The target was a translational machinery protein from Betaproteobacteria.

Target sequence (residues cited without a prefix): MSHYHCVVWIDHREAHVIHFKPDDAEESIIHPKSKHKAHLHHKEGVIGPGKTPPDDKYNQEVADAIKDAGEILIVGPSTAKLELFKYLQKHAPAIAARVVSVETVDHPTDGQLLKFARRHFEADDRMRPQT

Starting antibody Fv (heavy chain H: and light chain L:, each numbered sequentially): VH: EVQLVESGGGLIQPGGSLRLSCVVSGFIFSNSYMSWIRQAPGKGLEWVSVIKNSGSTYYADSVKGRFTISRDSSQNTLYLQMNSLRAEDTAVYYCARTNSLDGAWGQGTLVTVSS VL: DIQMTQSPSPLSASVGDRVTITCQASQDIDDYLNWYQQKPGKAPKLLIHDDFFLQAGVPSRFSGSGSGTDFTFTISSLQPEDIATYYCQQIKSIPWTFGGGTKVEIK

The two are predicted to dock like this:
Amino acid sequence: MSHYHCVVWIDHREAHVIHFKPDDAEESIIHPKSKHKAHLHHKEGVIGPGKTPPDDKYNQEVADAIKDAGEILIVGPSTAKLELFKYLQKHAPAIAARVVSVETVDHPTDGQLLKFARRHFEADDRMRPQT
Amino acid sequence: EVQLVESGGGLIQPGGSLRLSCVVSGFIFSNSYMSWIRQAPGKGLEWVSVIKNSGSTYYADSVKGRFTISRDSSQNTLYLQMNSLRAEDTAVYYCARTNSLDGAWGQGTLVTVSS
Amino acid sequence: DIQMTQSPSPLSASVGDRVTITCQASQDIDDYLNWYQQKPGKAPKLLIHDDFFLQAGVPSRFSGSGSGTDFTFTISSLQPEDIATYYCQQIKSIPWTFGGGTKVEIK
């Protein structure tokens, strides 16, 4: 089992998955497959205000990308982060149990996202020892 | 949607006790750092206490030994037990999610300690 | 404990002015500093996390900079809705102390 931390920034167009440890990080980007979408996916959710229908294939690809992480942070600007978390709770409860937070953020750079994620998981180190 | 709702404030005599509650929703409460922050009328903000996801607790020196932070994750509720209240404890008390980007705060509940 | 000294307080400015608020820590806090906005009768709102991370929905006219002990919060062009009290908070070590606040008013 990997002990890597992971942060996922996700909206309905792409997911940025960053696996990291103190001195290293690996990034990947996951897109919904618009050319292979089921008959349920079309442009009505992309053009106007309102939410895009849940995309189980997209959420499963993200789940596969994060399945080996020990602790997971999910962030994003809109409803895709909650859709992903609900998908994990239903279809991958072991992964969902490792999600430590789901938070609203705009579109940070990947560098800003990584810096936040590192600090999020380091918070215990900043607290005064309780000996 | 993240929501935090405090309750339990009121008027109390010096030396008395109150328990504040904060009911939360819209985030993973059991794994969140939760804080109480207070603001005396017309004054600035003062951090009071935090409970970590591990259950470890920390207090400002001004309240240590008198206040106890706790949580019931099954009810999504954060508590602050306040004992031996003093006039200087008079404030609006906010619960807040800390160590998080969204940094959500409740609307506050007023505690007045007056003789 | 880490003391946070905030200035100026109060501050009067005109709409469109660049507003600068400073916060000084009594010891090195790297860039572990938050900035909050509080409007009268409302709860504080986190604007900037860790001195650089602008919260969702916060206008880009707000920014933070600095590291170590000296920090600056800037509103590049003051708007009427920015009338509020602004607080810094160090998040380096417990207790997570706040600055005294800066009340920003329209002149």
């Amino acid at each position: 089992m990997s002990h890597y931390h992971c942060v996922v920034w996700i909206d309905h167009r792409e997911a940025h998955v960053i696996h990291f440890k103190p001195d290293d990080a690996e990034e990947s980007i996951i897109h919904p497959k618009s050319k292979h979408k089921a008959h349920l996916h079309h442009k009505e959710g992309v053009i106007g205000p309102g939410k895009t229908p849940p995309d189980d294939k997209y959420n499963q690809e993200v789940a596969d990308a994060i399945k080996d992480a020990g602790e997971i942070l999910i962030v994003g600007p809109s409803t895709a982060k909650l859709e992903l978390f609900k998908y994990l709770q239903k279809h991958a409860p072991a992964i969902a149990a490792r999600v430590v937070s789901v938070e609203t953020v705009d579109h940070p750079t990947d560098g800003q996202l990584l810096k936040f994620a590192r600090r999020h998981f380091e918070a215990d180190d900043r607290m005064r020892p309780q000996t | 949607e993240v929501q935090l709702v405090e309750s339990g404030g009121g008027l109390i005599q010096p030396g008395g006790s109150l328990r504040l509650s904060c009911v939360v929703s819209g985030f993973i409460f059991s794994n969140s750092y939760m804080s109480w922050i207070r603001q005396a009328p017309g004054k600035g903000l003062e951090w009071v206490s935090v409970i970590k996801n591990s259950g470890s607790t920390y207090y400002a020196d001004s309240v240590k030994g008198r206040f106890t932070i706790s949580r019931d994750s099954s009810q999504n509720t954060l508590y602050l037990q306040m004992n031996s209240l003093r006039a200087e404890d008079t404030a609006v008390y906010y619960c807040a999610r800390t160590n998080s980007l969204d940094g959500a705060w409740g609307q506050g509940t007023l505690v007045t300690v007056s003789s | 404990d880490i003391q946070m000294t905030q200035s100026p307080s109060p501050l009067s400015a005109s709409v469109g002015d660049r507003v600068t608020i400073t916060c000084q820590a009594s010891q090195d806090i790297d860039d572990y500093l938050n900035w909050y906005q509080q409007k009268p009768g409302k709860a504080p709102k986190l604007l900037i996390h860790d001195d650089f991370f602008l919260q969702a929905g916060v206008p880009s006219r707000f920014s933070g900079s600095g590291s170590g002990t000296d920090f600056t919060f800037t509103i590049s062009s003051l708007q009427p809705e920015d009338i509020a009290t602004y607080y810094c908070q160090q998040i380096k070590s417990i207790p997570w102390t706040f600055g005294g606040g800066t009340k920003v008013e329209i002149k």

All structures and binding changes described here were computed predictions, not experimental observations.

## Trial 1

Changing H:isoleucine 28 to arginine and H:asparagine 99 to aspartate greatly reduced predicted affinity relative to the starting design. H:Ile28 in CDR-H1 had rested against Phe85 and Ser101, while H:Asn99 in CDR-H3 had hydrogen-bonded with His120. The variant could not be placed reliably on the target, so the effect of either new charge remained unclear.

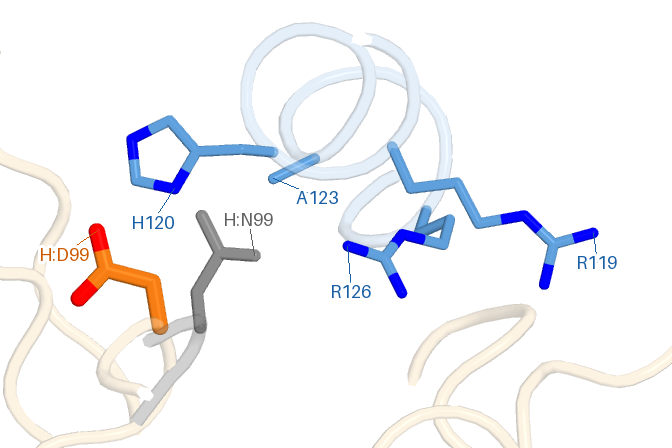
H:asparagine 99 to aspartate near Arg119, His120 and Ala123, with the old side chain gray, the new one orange and target residues blue. Throughout, dashed lines are the polar contacts of just the one model drawn; the text goes by what most predictions agree on, which may be fewer bonds.

## Trial 2

The variant with L:aspartate 31 to threonine and L:phenylalanine 52 to aspartate was set against the current lead, and its predicted binding was about the same. In CDR-L1, L:Thr31 replaced salt bridges to Lys115 and Arg119 with a hydrogen bond to Arg119. In CDR-L2, L:Asp52 paired with Lys115, which the phenylalanine had leaned on. Moving the negative charge may have offset the loss. Neither edit was kept.

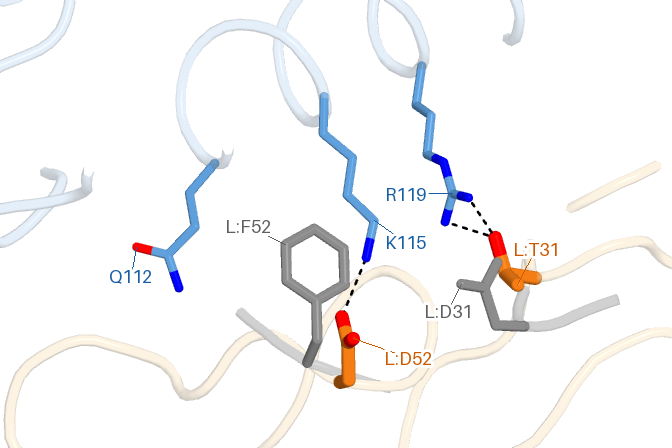
L:aspartate 31 to threonine and L:phenylalanine 52 to aspartate near Lys115 and Arg119.

## Trial 3

With H:asparagine 99 to phenylalanine and L:tyrosine 32 to phenylalanine, predicted binding trailed that of the current lead. The edits removed polar groups from the His120 contact and from the CDR-L1 ring lying against Arg119 and Arg126. No dependable pose emerged to show which mattered.

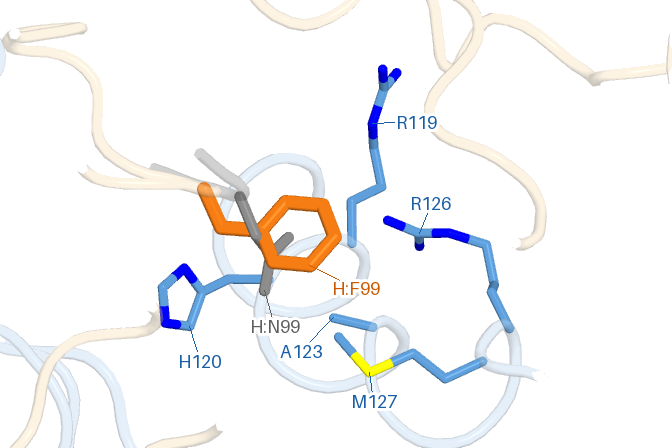
H:asparagine 99 to phenylalanine near Arg119, His120 and Ala123.

## Trial 4

Substituting H:serine 30 to glycine, H:serine 100 to phenylalanine and L:tryptophan 96 to tyrosine sharply lowered predicted affinity. H:Ser30 in CDR-H1 had made no stable contact, H:Ser100 in CDR-H3 had grazed Glu103 and Phe116, and L:Trp96 in CDR-L3 had pressed against Met127. Crowding at H:100 or poorer cover of Met127 was plausible, but the variant's placement was too uncertain to tell.

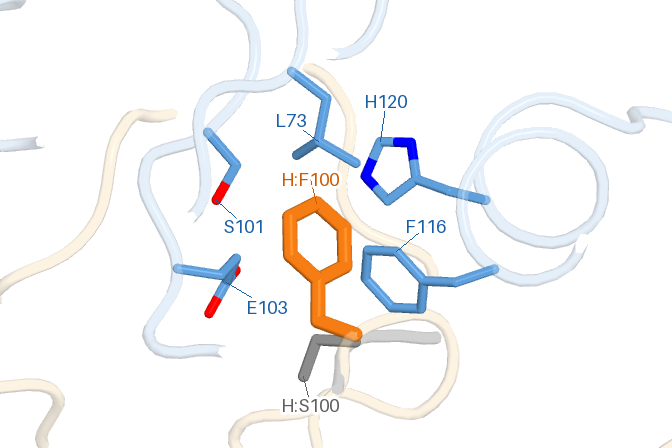
H:serine 100 to phenylalanine near Glu103, Phe116 and His120.

## Trial 5

Compared with the current lead, the variant with H:isoleucine 28 to leucine, L:alanine 56 to arginine and L:proline 95 to isoleucine was far inferior in predicted binding. H:Ile28 had met Phe85 and Ser101, L:Ala56 in CDR-L2 had sat against Val105, and L:Pro95 had no lasting contact, though it may have shaped CDR-L3. Without a trustworthy model of the complex, the loss went unexplained.

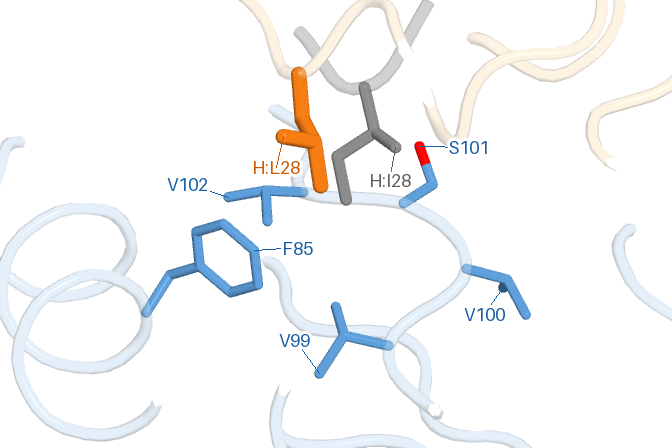
H:isoleucine 28 to leucine near Phe85, Val99 and Ser101.

## Trial 6

Predicted binding with H:asparagine 53 to arginine and L:phenylalanine 52 to asparagine far surpassed that of the current lead. H:Asn53 in CDR-H2 had made no consistent contact, whereas the longer, positive arginine formed a salt bridge with Glu71 on a target strand. L:Asn52 gave up the packing against Lys115. The new charge pair was a likely contributor, although it was not tested alone. Both edits were carried forward.

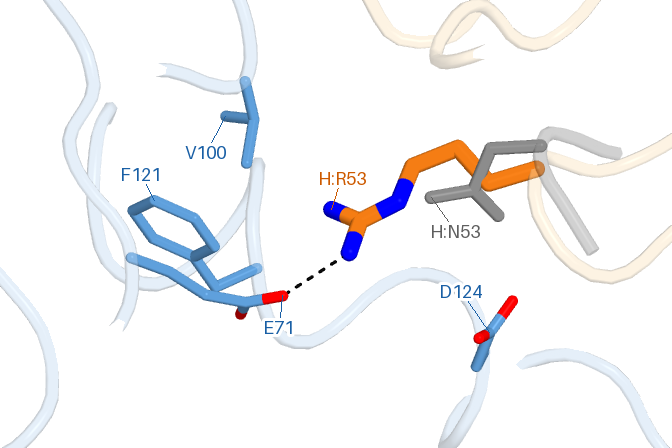
H:asparagine 53 to arginine near Glu71, Phe121 and Asp124.

## Trial 7

Changing H:arginine 53 to tryptophan and L:phenylalanine 53 to tyrosine reduced predicted affinity. The uncharged tryptophan lost the Glu71 salt bridge and found no other partner. In CDR-L2, L:Tyr53 stayed against Gln112 and Phe116 but left Val105 and Pro108, perhaps because its hydroxyl suited that nonpolar patch poorly.

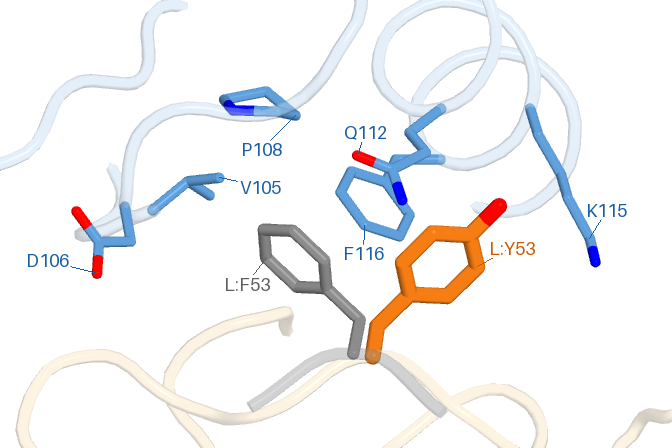
L:phenylalanine 53 to tyrosine near Val105, Pro108, Gln112 and Phe116.

## Trial 8

The variant with H:tyrosine 58 to alanine, L:aspartate 50 to serine and L:glutamine 55 to asparagine proved superior to the current lead in predicted binding. H:Ala58 in CDR-H2 surrendered most of the packing against Met127 and Gln130. In CDR-L2, L:Ser50 traded Phe116 packing and an Arg119 salt bridge for a hydrogen bond to Arg119, and L:Asn55 newly brushed Asp106.

These local changes did not explain the gain. The smaller side chains may have let CDR-H3 settle better, since H:Arg97 gained bonds to Ser101 and Glu103, and H:Leu101 reached Val75. All three edits were kept.

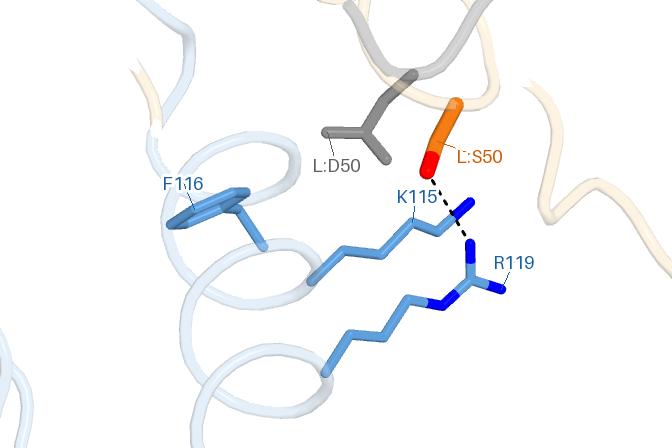
L:aspartate 50 to serine near Lys115, Phe116 and Arg119.

## Trial 9

With H:isoleucine 28 to tyrosine, H:tyrosine 33 to valine and H:leucine 101 to phenylalanine, predicted binding fell far behind the current lead. H:Tyr28 still met Phe85. H:Val33 in CDR-H1, lacking the ring and hydroxyl, lost Ala123, Met127 and the hydrogen bond to Asp124, which it now only touched. H:Phe101 retained the leucine's contacts with Val75, Glu103, Val105 and Phe116 and added Leu73, but this extra packing did not rescue the combination.

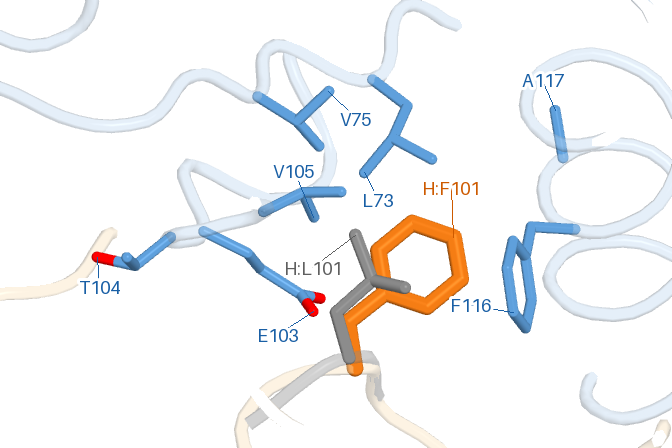
H:leucine 101 to phenylalanine near Leu73, Val75, Val105 and Phe116.

## Trial 10

Substituting H:isoleucine 28 to tyrosine and H:leucine 101 to isoleucine greatly weakened predicted affinity. H:Tyr28 again lay against Phe85. H:Ile101, which branches nearer the backbone, kept Val105, Phe116 and the backbone hydrogen bond to Glu103, but no longer packed against Val75 or Glu103. H:Arg97 also lost its Glu103 salt bridge. A poorer fit at H:101 was plausible, as was a cost from the tyrosine shared with trial 9.

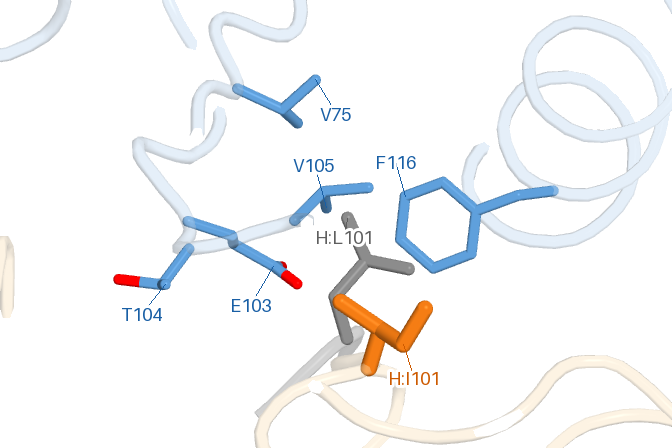
H:leucine 101 to isoleucine near Val75, Glu103, Val105 and Phe116.

## Trial 11

Set against the current lead, the variant with L:aspartate 31 to asparagine and L:serine 93 to threonine showed much poorer predicted binding. Neutral L:Asn31 touched and hydrogen-bonded to Lys115, but the salt bridges to Lys115 and Arg119 were gone. L:Thr93 in CDR-L3 skimmed Met127 and Arg128, where the serine had no steady partner, and the binder shifted. Unlike in trial 2, no replacement acid was supplied, which may explain the different outcome.

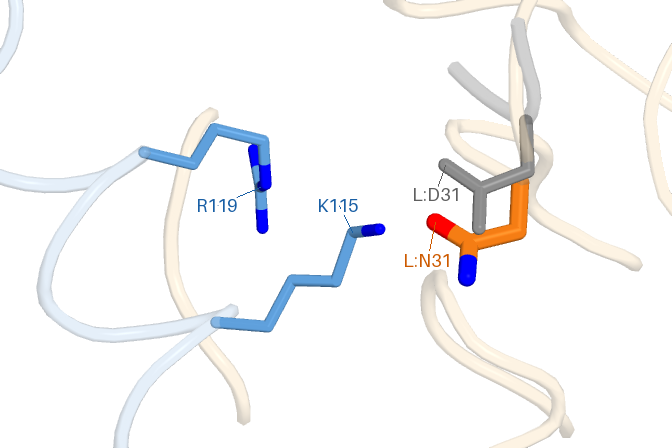
L:aspartate 31 to asparagine near Lys115 and Arg119.

## Trial 12

Predicted binding with H:asparagine 31 to glycine, H:asparagine 99 to serine and L:serine 93 to arginine lagged far behind that of the current lead. H:Gly31 in CDR-H1 lost the hydrogen bond to the Val100 backbone and most of the packing there. H:Ser99 held His120 only through its own backbone, and L:Arg93, like the serine, stayed unengaged. Shrinking both asparagines may have left the interface underfilled.

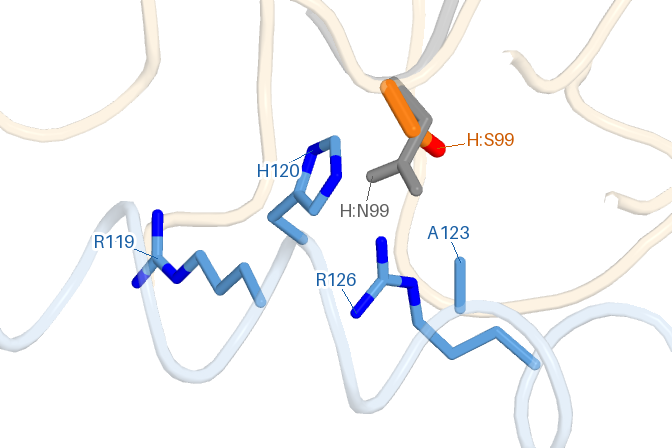
H:asparagine 99 to serine near Arg119, His120 and Ala123.

## Trial 13

Changing L:aspartate 51 to arginine and L:lysine 92 to arginine lowered predicted affinity. L:Asp51 in CDR-L2 had lain just within reach of Lys115, so the arginine brought like charges together, probably causing repulsion. In CDR-L3, L:Arg92 lost the lysine's faint contact with Arg126.

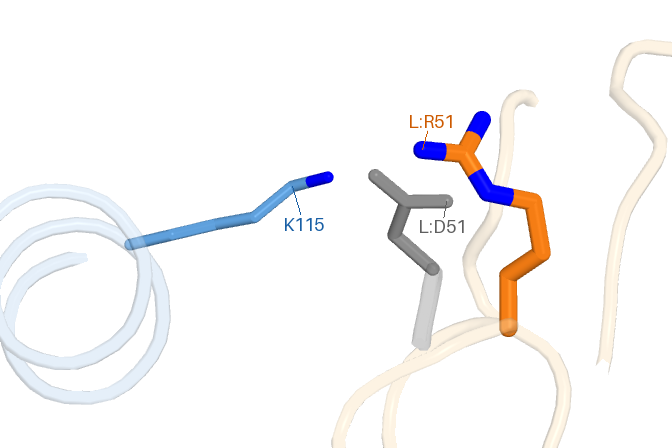
L:aspartate 51 to arginine near Lys115.

## Trial 14

Measured against the current lead in the model, the variant with H:valine 50 to leucine, L:tyrosine 32 to histidine and L:isoleucine 91 to leucine had far weaker predicted binding. H:Leu50 in CDR-H2 lost Met127, and L:Leu91 in CDR-L3 lost a backbone hydrogen bond to Arg126. The smaller L:His32 engaged Arg119 but missed Arg126 and the tyrosine's hydrogen bond to Glu122. Together, the edits appeared to loosen the hold on the end of this helix.

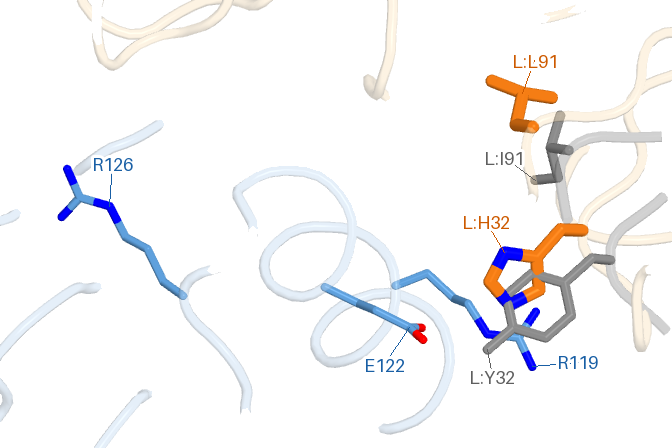
L:tyrosine 32 to histidine and L:isoleucine 91 to leucine near Arg119, Glu122 and Arg126.

## Trial 15

With H:lysine 52 to threonine and H:asparagine 99 to leucine, predicted binding surpassed that of the current lead. H:Thr52 in CDR-H2 gave up the Asp124 salt bridge but still hydrogen-bonded to Asp124 and packed against it and Met127. H:Leu99 retained only its backbone hydrogen bond to His120. The benefit may have come through neighbours, as H:Tyr33 gained packing and a hydrogen bond at His120, and H:Arg53 reached Phe121. Both edits were carried forward.

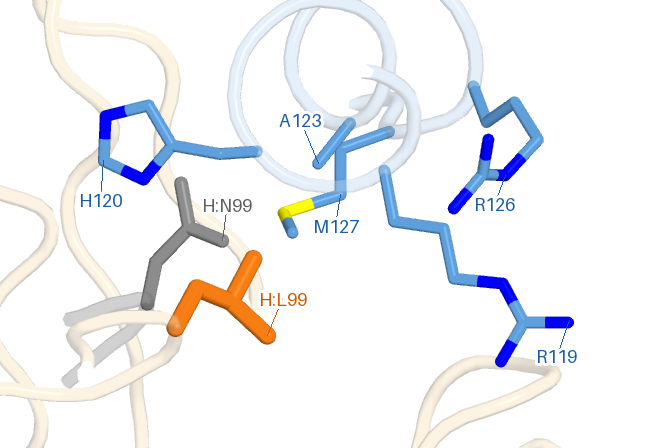
H:asparagine 99 to leucine near His120, Ala123 and Met127.

## Trial 16

Substituting H:leucine 101 to isoleucine and L:phenylalanine 53 to methionine greatly reduced predicted affinity. As in trial 10, H:Ile101 lost packing against Val75 and Glu103. Flexible L:Met53 kept Gln112 but lost Pro108 and Phe116, suggesting that a flat ring covered this surface better.

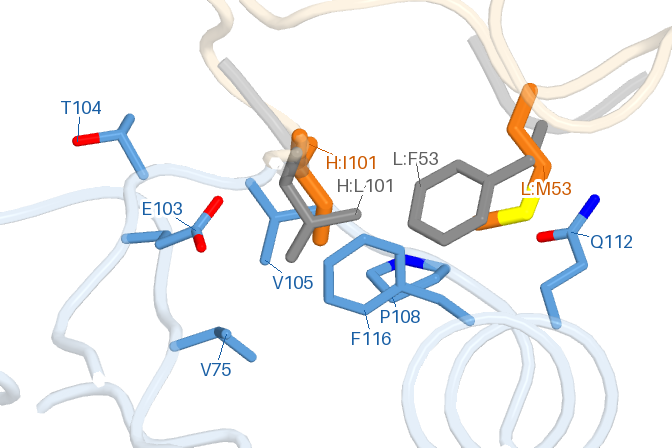
H:leucine 101 to isoleucine and L:phenylalanine 53 to methionine near Val75, Pro108, Gln112 and Phe116.

## What the predictions favored

The best design came from trial 15 and was predicted to bind far better than the start, with a confidently modelled interface. It carried H:Thr52, H:Arg53, H:Ala58, H:Leu99, L:Ser50, L:Asn52 and L:Asn55.

Final sequence: VH: EVQLVESGGGLIQPGGSLRLSCVVSGFIFSNSYMSWIRQAPGKGLEWVSVITRSGSTAYADSVKGRFTISRDSSQNTLYLQMNSLRAEDTAVYYCARTLSLDGAWGQGTLVTVSS VL: DIQMTQSPSPLSASVGDRVTITCQASQDIDDYLNWYQQKPGKAPKLLIHSDNFLNAGVPSRFSGSGSGTDFTFTISSLQPEDIATYYCQQIKSIPWTFGGGTKVEIK

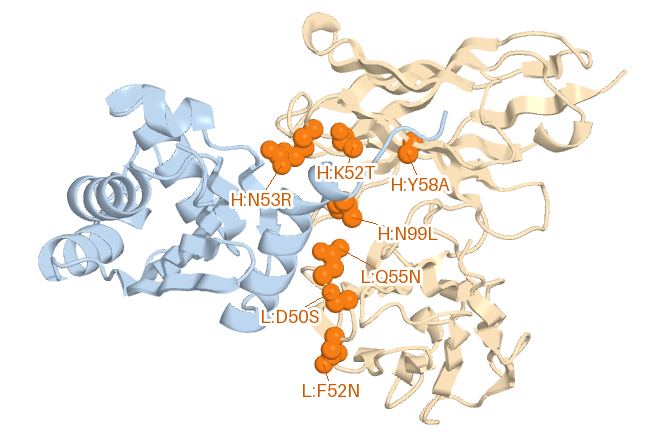
The final complex, with the target pale blue, the binder pale orange and side chains that differ from the start as orange spheres.

Since edits always came in groups, preferences at single positions were inferences. The predictions favored complementary charges: arginine at H:53 and H:97 for Glu71 and Glu103, and an acid such as L:Asp31 facing Lys115 and Arg119. Small polar residues sufficed at L:50 and H:52, where hydrogen bonds replaced salt bridges.

They also favored closely fitted nonpolar side chains, with leucine at H:101 against Val75, Val105 and Phe116, and phenylalanine at L:53 over Pro108 and Phe116. Tyrosines at H:33 and L:32 lined the helix around Arg119 to Asp124, H:Ile28 and H:Asn31 met Val100, and L:Ile94 and L:Trp96 covered Met127. At H:99, the backbone bonded to His120, and leucine was the only replacement found in an improved design.

The predictions argued against positive charge beside Lys115, removing the acid there without a replacement, shrinking the contact aromatics at H:33, L:32 and L:53, and assuming that leucine and isoleucine were interchangeable.